Amino acid changes in a minibinder against a Dyella carrier domain-containing protein

The target was a carrier domain-containing protein from Dyella.

Target sequence: MTTQGTIAKYWIQILKVDSVEPSDDFISLGGNSLSAVQVANRIADDLGVQLDIGEMFNTLEQVTAYCDQLIRERDAGAVPT

Starting binder sequence: SNLTPEEYEKLKAQYESAYRFIKKLYKKSKEELKNSKDKEVRKEAKKYIKMSEENMKISEEALKELESQ

All structures and binding outcomes described here were computed, and none was measured.

The first mutant carried Y48K in binder helix 2 and was expected to be a weaker binder than the starting design. Y48 had hydrogen-bonded to target D25 and rested against both D25 and I27. The lysine formed a salt bridge with D25 but lost the contact with I27. In this design, the charge pair apparently did not make up for the surface the ring had covered, and the starting design remained the running best.

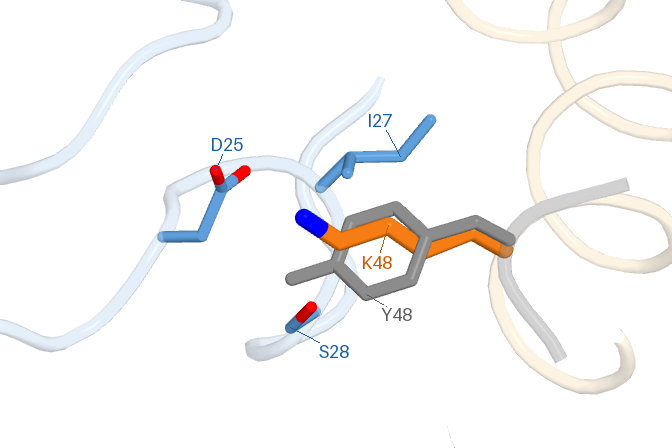
Y48K beside target D25, I27 and S28, with the old side chain in gray, the new one in orange and target residues in blue. Only one of the repeated predictions is pictured each time, with dashes for its possible hydrogen bonds; the discussion ignores those that don't recur across predictions.

With S17A in binder helix 1, the modelled interface deteriorated sharply. The serine hydroxyl had hydrogen-bonded to target D52, whereas alanine made no lasting contact. Binder Q14 gained a contact with target V37, but the change was dropped. The size of the loss suggested that the carboxylate of D52 needed a hydrogen-bond donor opposite it.

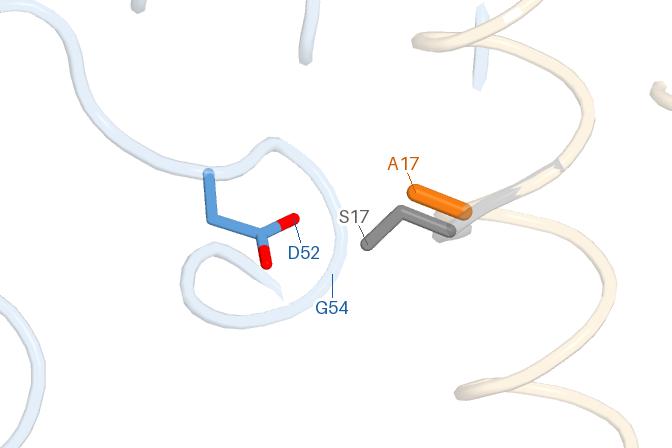
Binder S17A with target D52 and G54.

The next mutant combined K10R and Y15W, both in helix 1, and was expected to be a much weaker binder. K10 had lain against target Q50 and hydrogen-bonded to it, while Y15 had covered target S33, L34 and V37. The mutant could not be placed reliably on the target, so its contacts offered no explanation. Both replacements were bulkier and may have crowded the interface, but neither could be blamed individually.

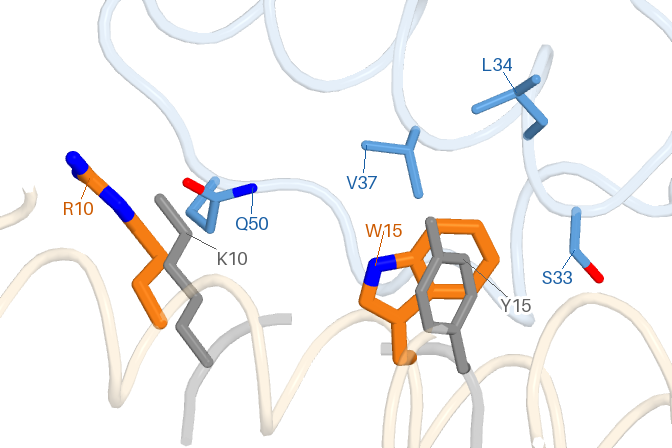
Binder Y15W and K10R with target S33, L34, V37 and Q50.

When F21G in helix 1 was paired with M51L in helix 2, the modelled interface improved. F21 had spread across target G54, E55, F57 and N58, and the glycine only grazed G54. M51 had touched target I27 and S28, and the leucine kept the hydrophobic contact with I27. Elsewhere, binder Q14 gained a contact with target V37 and a hydrogen bond to N41, and binder S17 gained a hydrogen bond to the backbone of target I53. Binder L11 lost target V37, Y15 lost target S33, and N55 lost its hydrogen bond to the backbone of target G31.

Removing the large ring may have let helix 1 settle into a position better suited to hydrogen bonding, although the contribution of M51L could not be separated from that of F21G. This mutant became the running best, and both changes were carried forward.

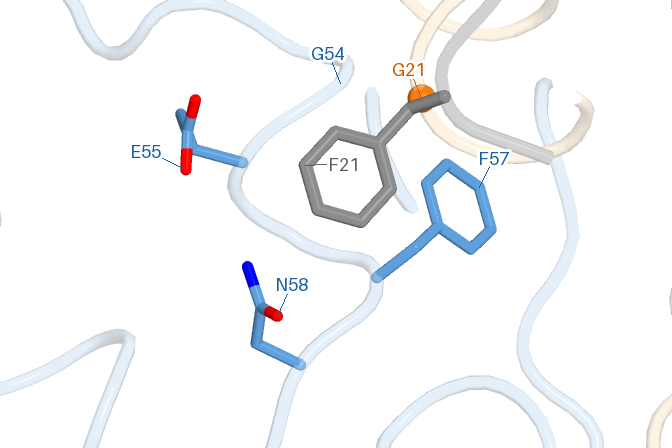
Binder F21G with target G54, E55, F57 and N58.

Adding S59T in helix 2 gave what was expected to be a stronger binder than the running best. The serine had hydrogen-bonded to target S33. Threonine preserved that bond and also fitted against S33, so its extra methyl group probably supplied close contact without sacrificing the polar interaction. The new running best carried F21G, M51L and S59T.

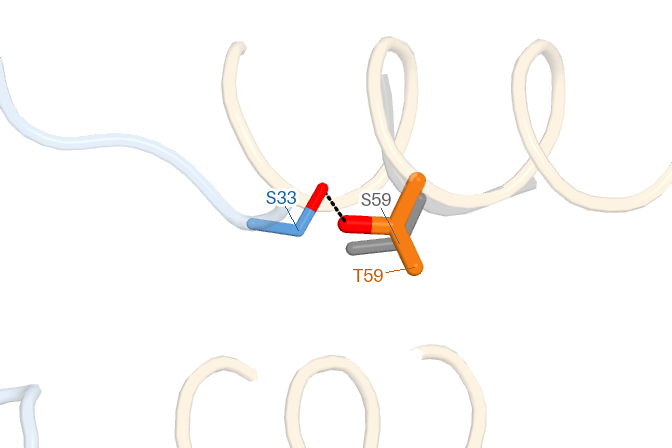
Binder S59T with target S33.

For the mutant with S52N and T59V, both in helix 2, the modelled interface deteriorated greatly. S52 had only brushed target I27, while T59 had sat against target S33 and hydrogen-bonded to it. No dependable binding arrangement emerged for the mutant. Valine has nearly the shape of threonine but lacks its hydroxyl, making loss of the bond to S33 a plausible cause. The larger asparagine at position 52 could also have been responsible.

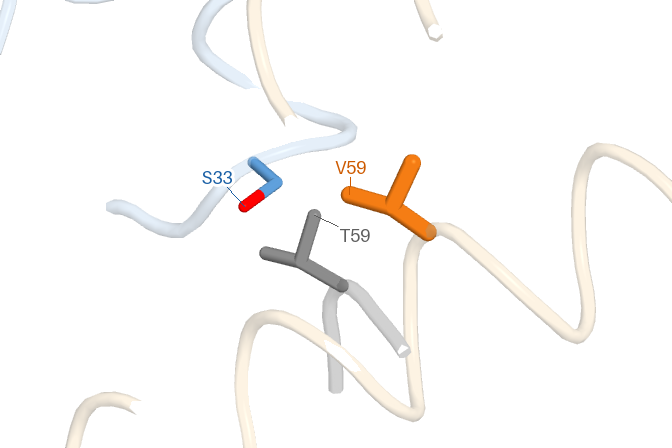
Binder T59V with target S33.

Y15L in helix 1 together with S52P in helix 2 was expected to yield a far weaker binder. The leucine hardly reached target S33, L34 and V37, all of which the tyrosine ring had covered. Proline made closer contact with target I27 than serine had, and binder Y48 gained a hydrogen bond to target D25, while binder I58 lost its contact with target N32. Poorer coverage at position 15 could have explained the outcome, as could proline, which breaks the backbone hydrogen bonding of a helix. Neither change was kept.

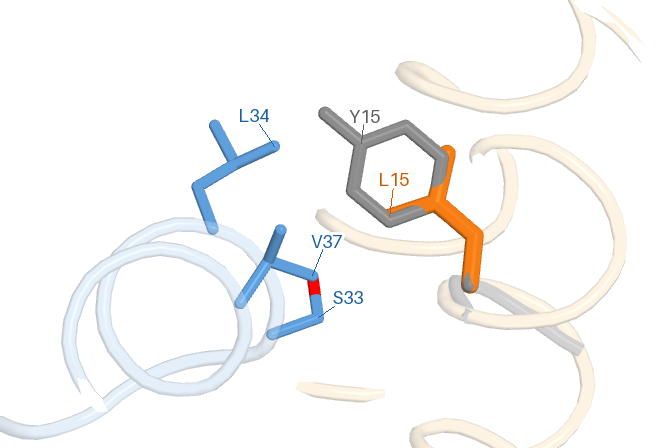
Binder Y15L with target S33, L34 and V37.

S68A, near the end of helix 2, left the modelled interface essentially unchanged. Neither serine nor alanine made a persistent contact with the target, so there was little to gain or lose. The running best kept its serine.

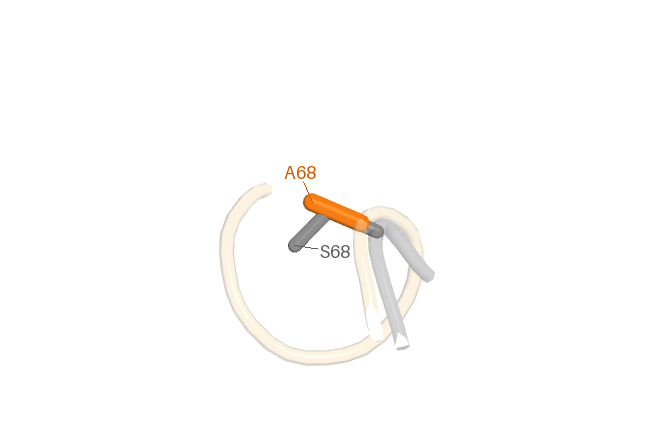
Binder S68A, with no target residue close enough to be drawn.

A mutant carrying S29N in helix 1 and Y48K in helix 2 was expected to bind about as well as the running best. Position 29 stayed clear of the target with either residue. In the running best, Y48 lay against target D25 and I27 and hydrogen-bonded to S28. Lysine gave up I27 and S28 but lay along D25 and formed a salt bridge with it, and binder I58 lost target N32. The exchange appeared roughly even here, unlike in the starting design, and the changes were not retained.

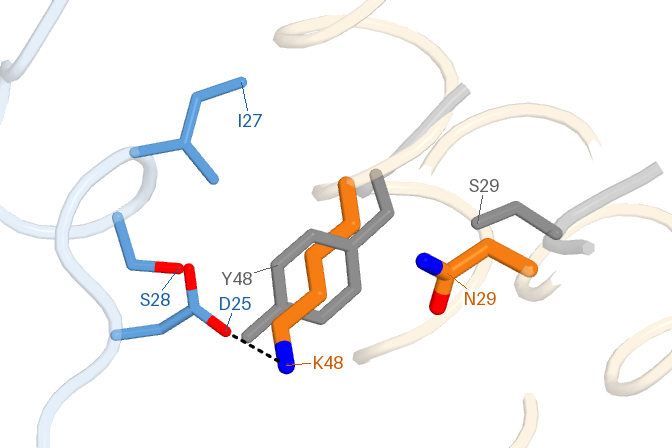
Binder Y48K and S29N with target D25, I27 and S28.

The modelled interface deteriorated severely with S17K. In the running best, this helix 1 serine hydrogen-bonded to target D52 and to the backbone of I53 and G54. Lysine made only glancing contact with these residues and formed no salt bridge with D52, despite its complementary charge. Binder A18 also lost target I53, and binder I58 lost target N32. Taken with S17A, this suggested that the site needed a short side chain holding a hydroxyl close to the helix. Alanine lacked the hydroxyl, and lysine was probably too long.

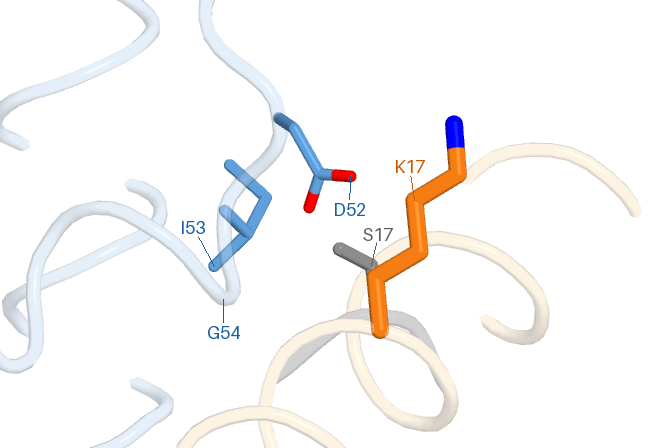
Binder S17K with target D52, I53 and G54.

Combining Y48K with S68A made no appreciable difference to the modelled interface. The lysine again traded the tyrosine's contacts with target I27 and S28 for a salt bridge with D25, and binder I58 lost target N32. Position 68 remained away from the target, consistent with the neutral result for S68A alone. The running best stood.

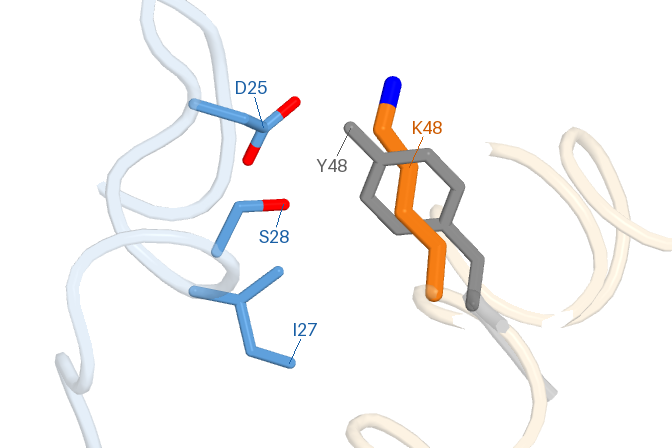
Binder Y48K with target D25, I27 and S28.

The neighbouring helix 2 changes K47L and Y48N produced a mutant expected to be a weaker binder. K47 had just reached target S28, and leucine made no stable contact. Asparagine kept the hydrogen bond from position 48 to S28 but lost target D25 and I27, and binder I58 lost target N32. Offering neither the broad surface of tyrosine nor the charge of lysine, asparagine was the likelier cause, although an effect of K47L could not be excluded. The pair was set aside.

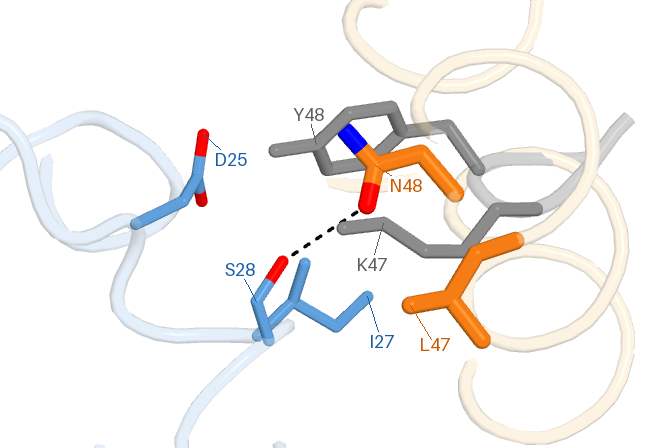
Binder Y48N and K47L with target D25, I27 and S28.

With Y48K and K57E, the modelled interface held at about the level of the running best. K48 formed its salt bridge with target D25 in place of the tyrosine's contacts with I27 and S28. Position 57 in helix 2 did not engage the target with either residue, which probably explained why reversing its charge was tolerated. Neither change was carried forward.

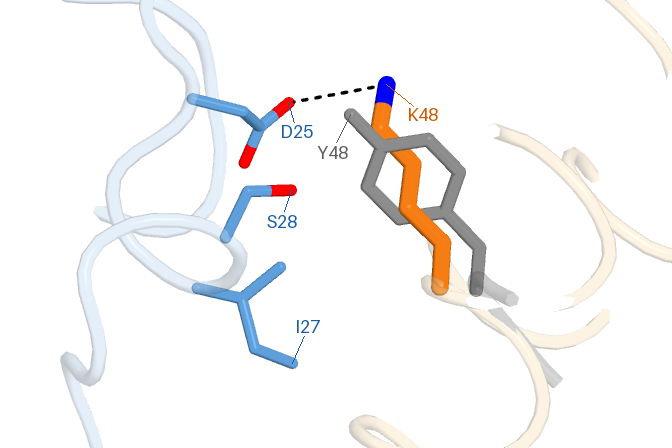
Binder Y48K with target D25, I27 and S28.

Y48K alone was expected to be neither a stronger nor a weaker binder than the running best. The lysine lay against target D25 and paired with its charge, leaving I27 and S28. Binder E44 picked up a hydrogen bond to S28, while binder I58 lost target N32. Because the same single change had been unfavorable in the starting design, its cost evidently depended on the rest of the binder. The contacts did not establish why, and tyrosine was retained.

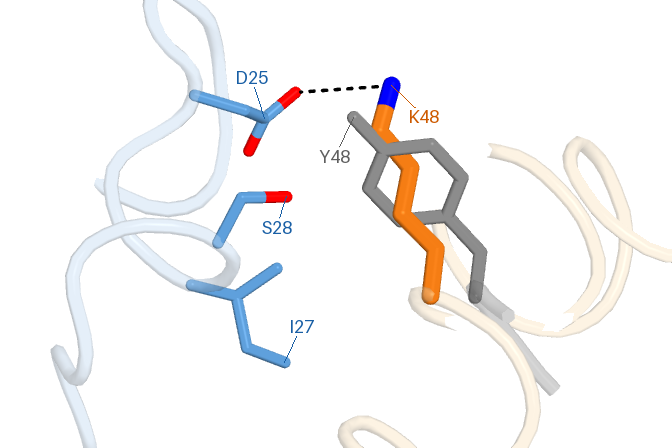
Binder Y48K with target D25, I27 and S28.

After E44A in helix 2, the modelled interface was much the same. The glutamate had no consistent target contact in the running best, and alanine had none either. Binder K47 gained a hydrogen bond to target S28 and binder Y48 gained one to target D25, while binder I58 lost target N32. These shifts brought no net benefit, and the change was not adopted.

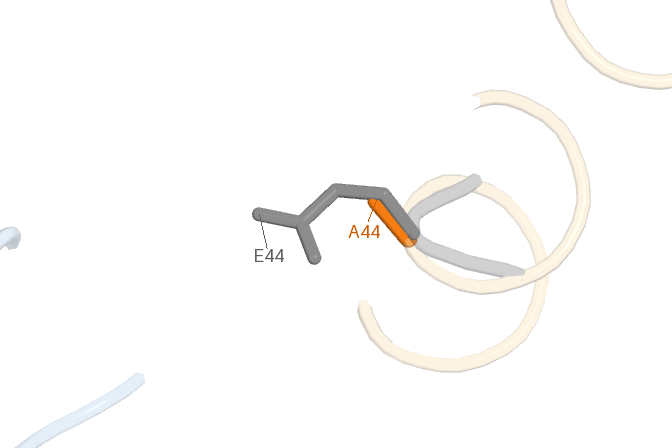
Binder E44A, with no target residue near enough to be shown.

The helix 1 changes Q14E and I22V gave a mutant expected to be a much weaker binder. Glutamate kept the glutamine's contacts with target V37 and I53 but lost the hydrogen bond to N41. Valine, like isoleucine, touched target F57. Binder Y48 gained a hydrogen bond to target D25, and binder I58 lost target N32. Replacing an amide with a carboxylate removed a donor and put a charge beside hydrophobic residues, which plausibly accounted for the loss. The shorter valine may also have contributed, and both changes were discarded.

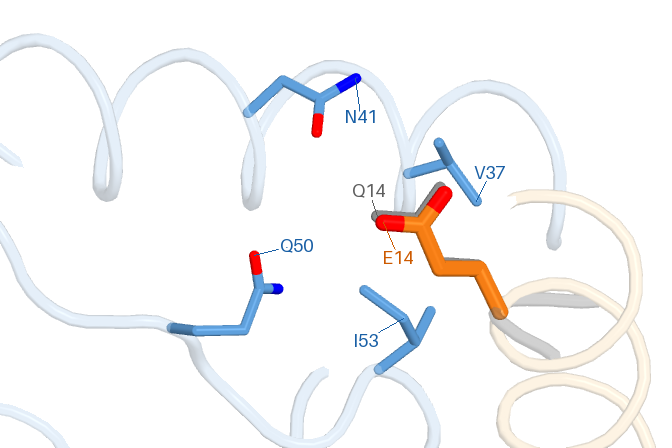
Binder Q14E with target V37, N41, Q50 and I53.

Pairing E31K in helix 1 with Y48K left the modelled interface about where it had been. Position 31 was out of contact with the target before and after. K48 exchanged the tyrosine's contacts with target I27 and S28 for the salt bridge with D25. Binder E44 hydrogen-bonded to S28 and binder K47 settled against it, perhaps covering for the tyrosine, while binder I58 lost target N32. The running best was not displaced.

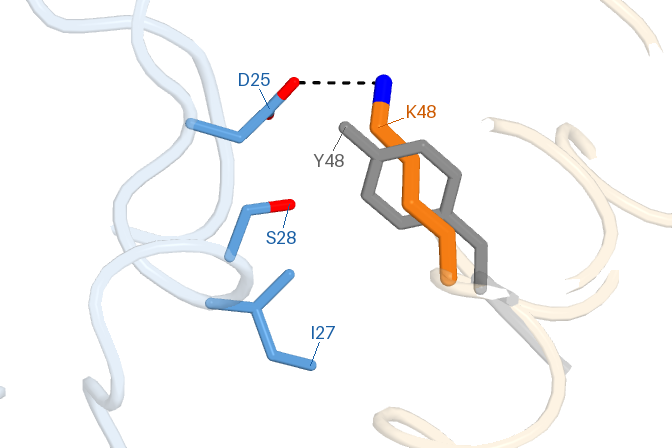
Binder Y48K with target D25, I27 and S28.

The best design overall carried F21G, M51L and S59T. Its interface was predicted with confidence, and it was expected to be a far stronger binder than the starting design.

Final binder sequence: SNLTPEEYEKLKAQYESAYRGIKKLYKKSKEELKNSKDKEVRKEAKKYIKLSEENMKITEEALKELESQ

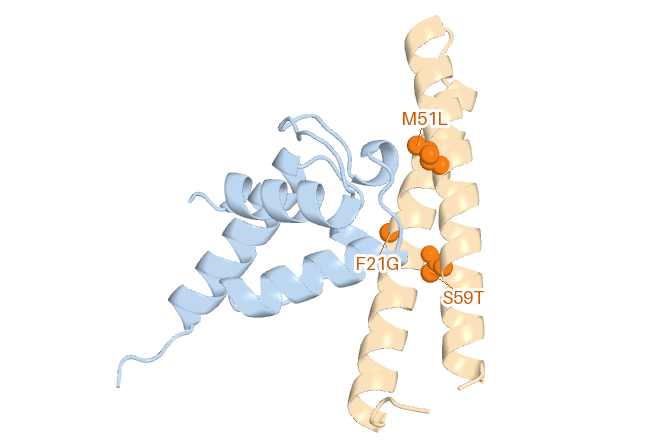
The whole final complex, with the target in pale blue, the binder in pale orange and side chains differing from the start as orange spheres.

Against this target, the predictions favored closely fitted polar side chains among hydrophobic contacts. The clearest preference was for serine at binder position 17, hydrogen-bonded to target D52 and the backbone of I53 and G54. At position 59, threonine offered target S33 both a hydroxyl and close contact. Evidence from paired changes also favored a neutral amide at 14, lying against target V37 and I53 and bonding to N41, and tyrosine at 15, covering target S33, L34 and V37. Glycine at 21 and leucine at 51 were favored as a pair. Position 48 accepted either a ring against target D25 and I27 or, in the improved design, a lysine paired with D25.

Binder L25, L51 and N55 gathered around target I27, with N55 also bonding to the backbone of target G31, while binder A18 met target I53 and binder I22 met target F57. The contact between binder I58 and target N32 appeared dispensable, and changes at binder positions 29, 31, 44, 57 and 68 made little difference. The predictions argued against removing the hydroxyl or adding length at 17. With less certainty, since these changes came in pairs, they also disfavored a negative charge at 14, tryptophan or leucine at 15, asparagine at 48, proline or asparagine at 52, and loss of the hydroxyl at 59.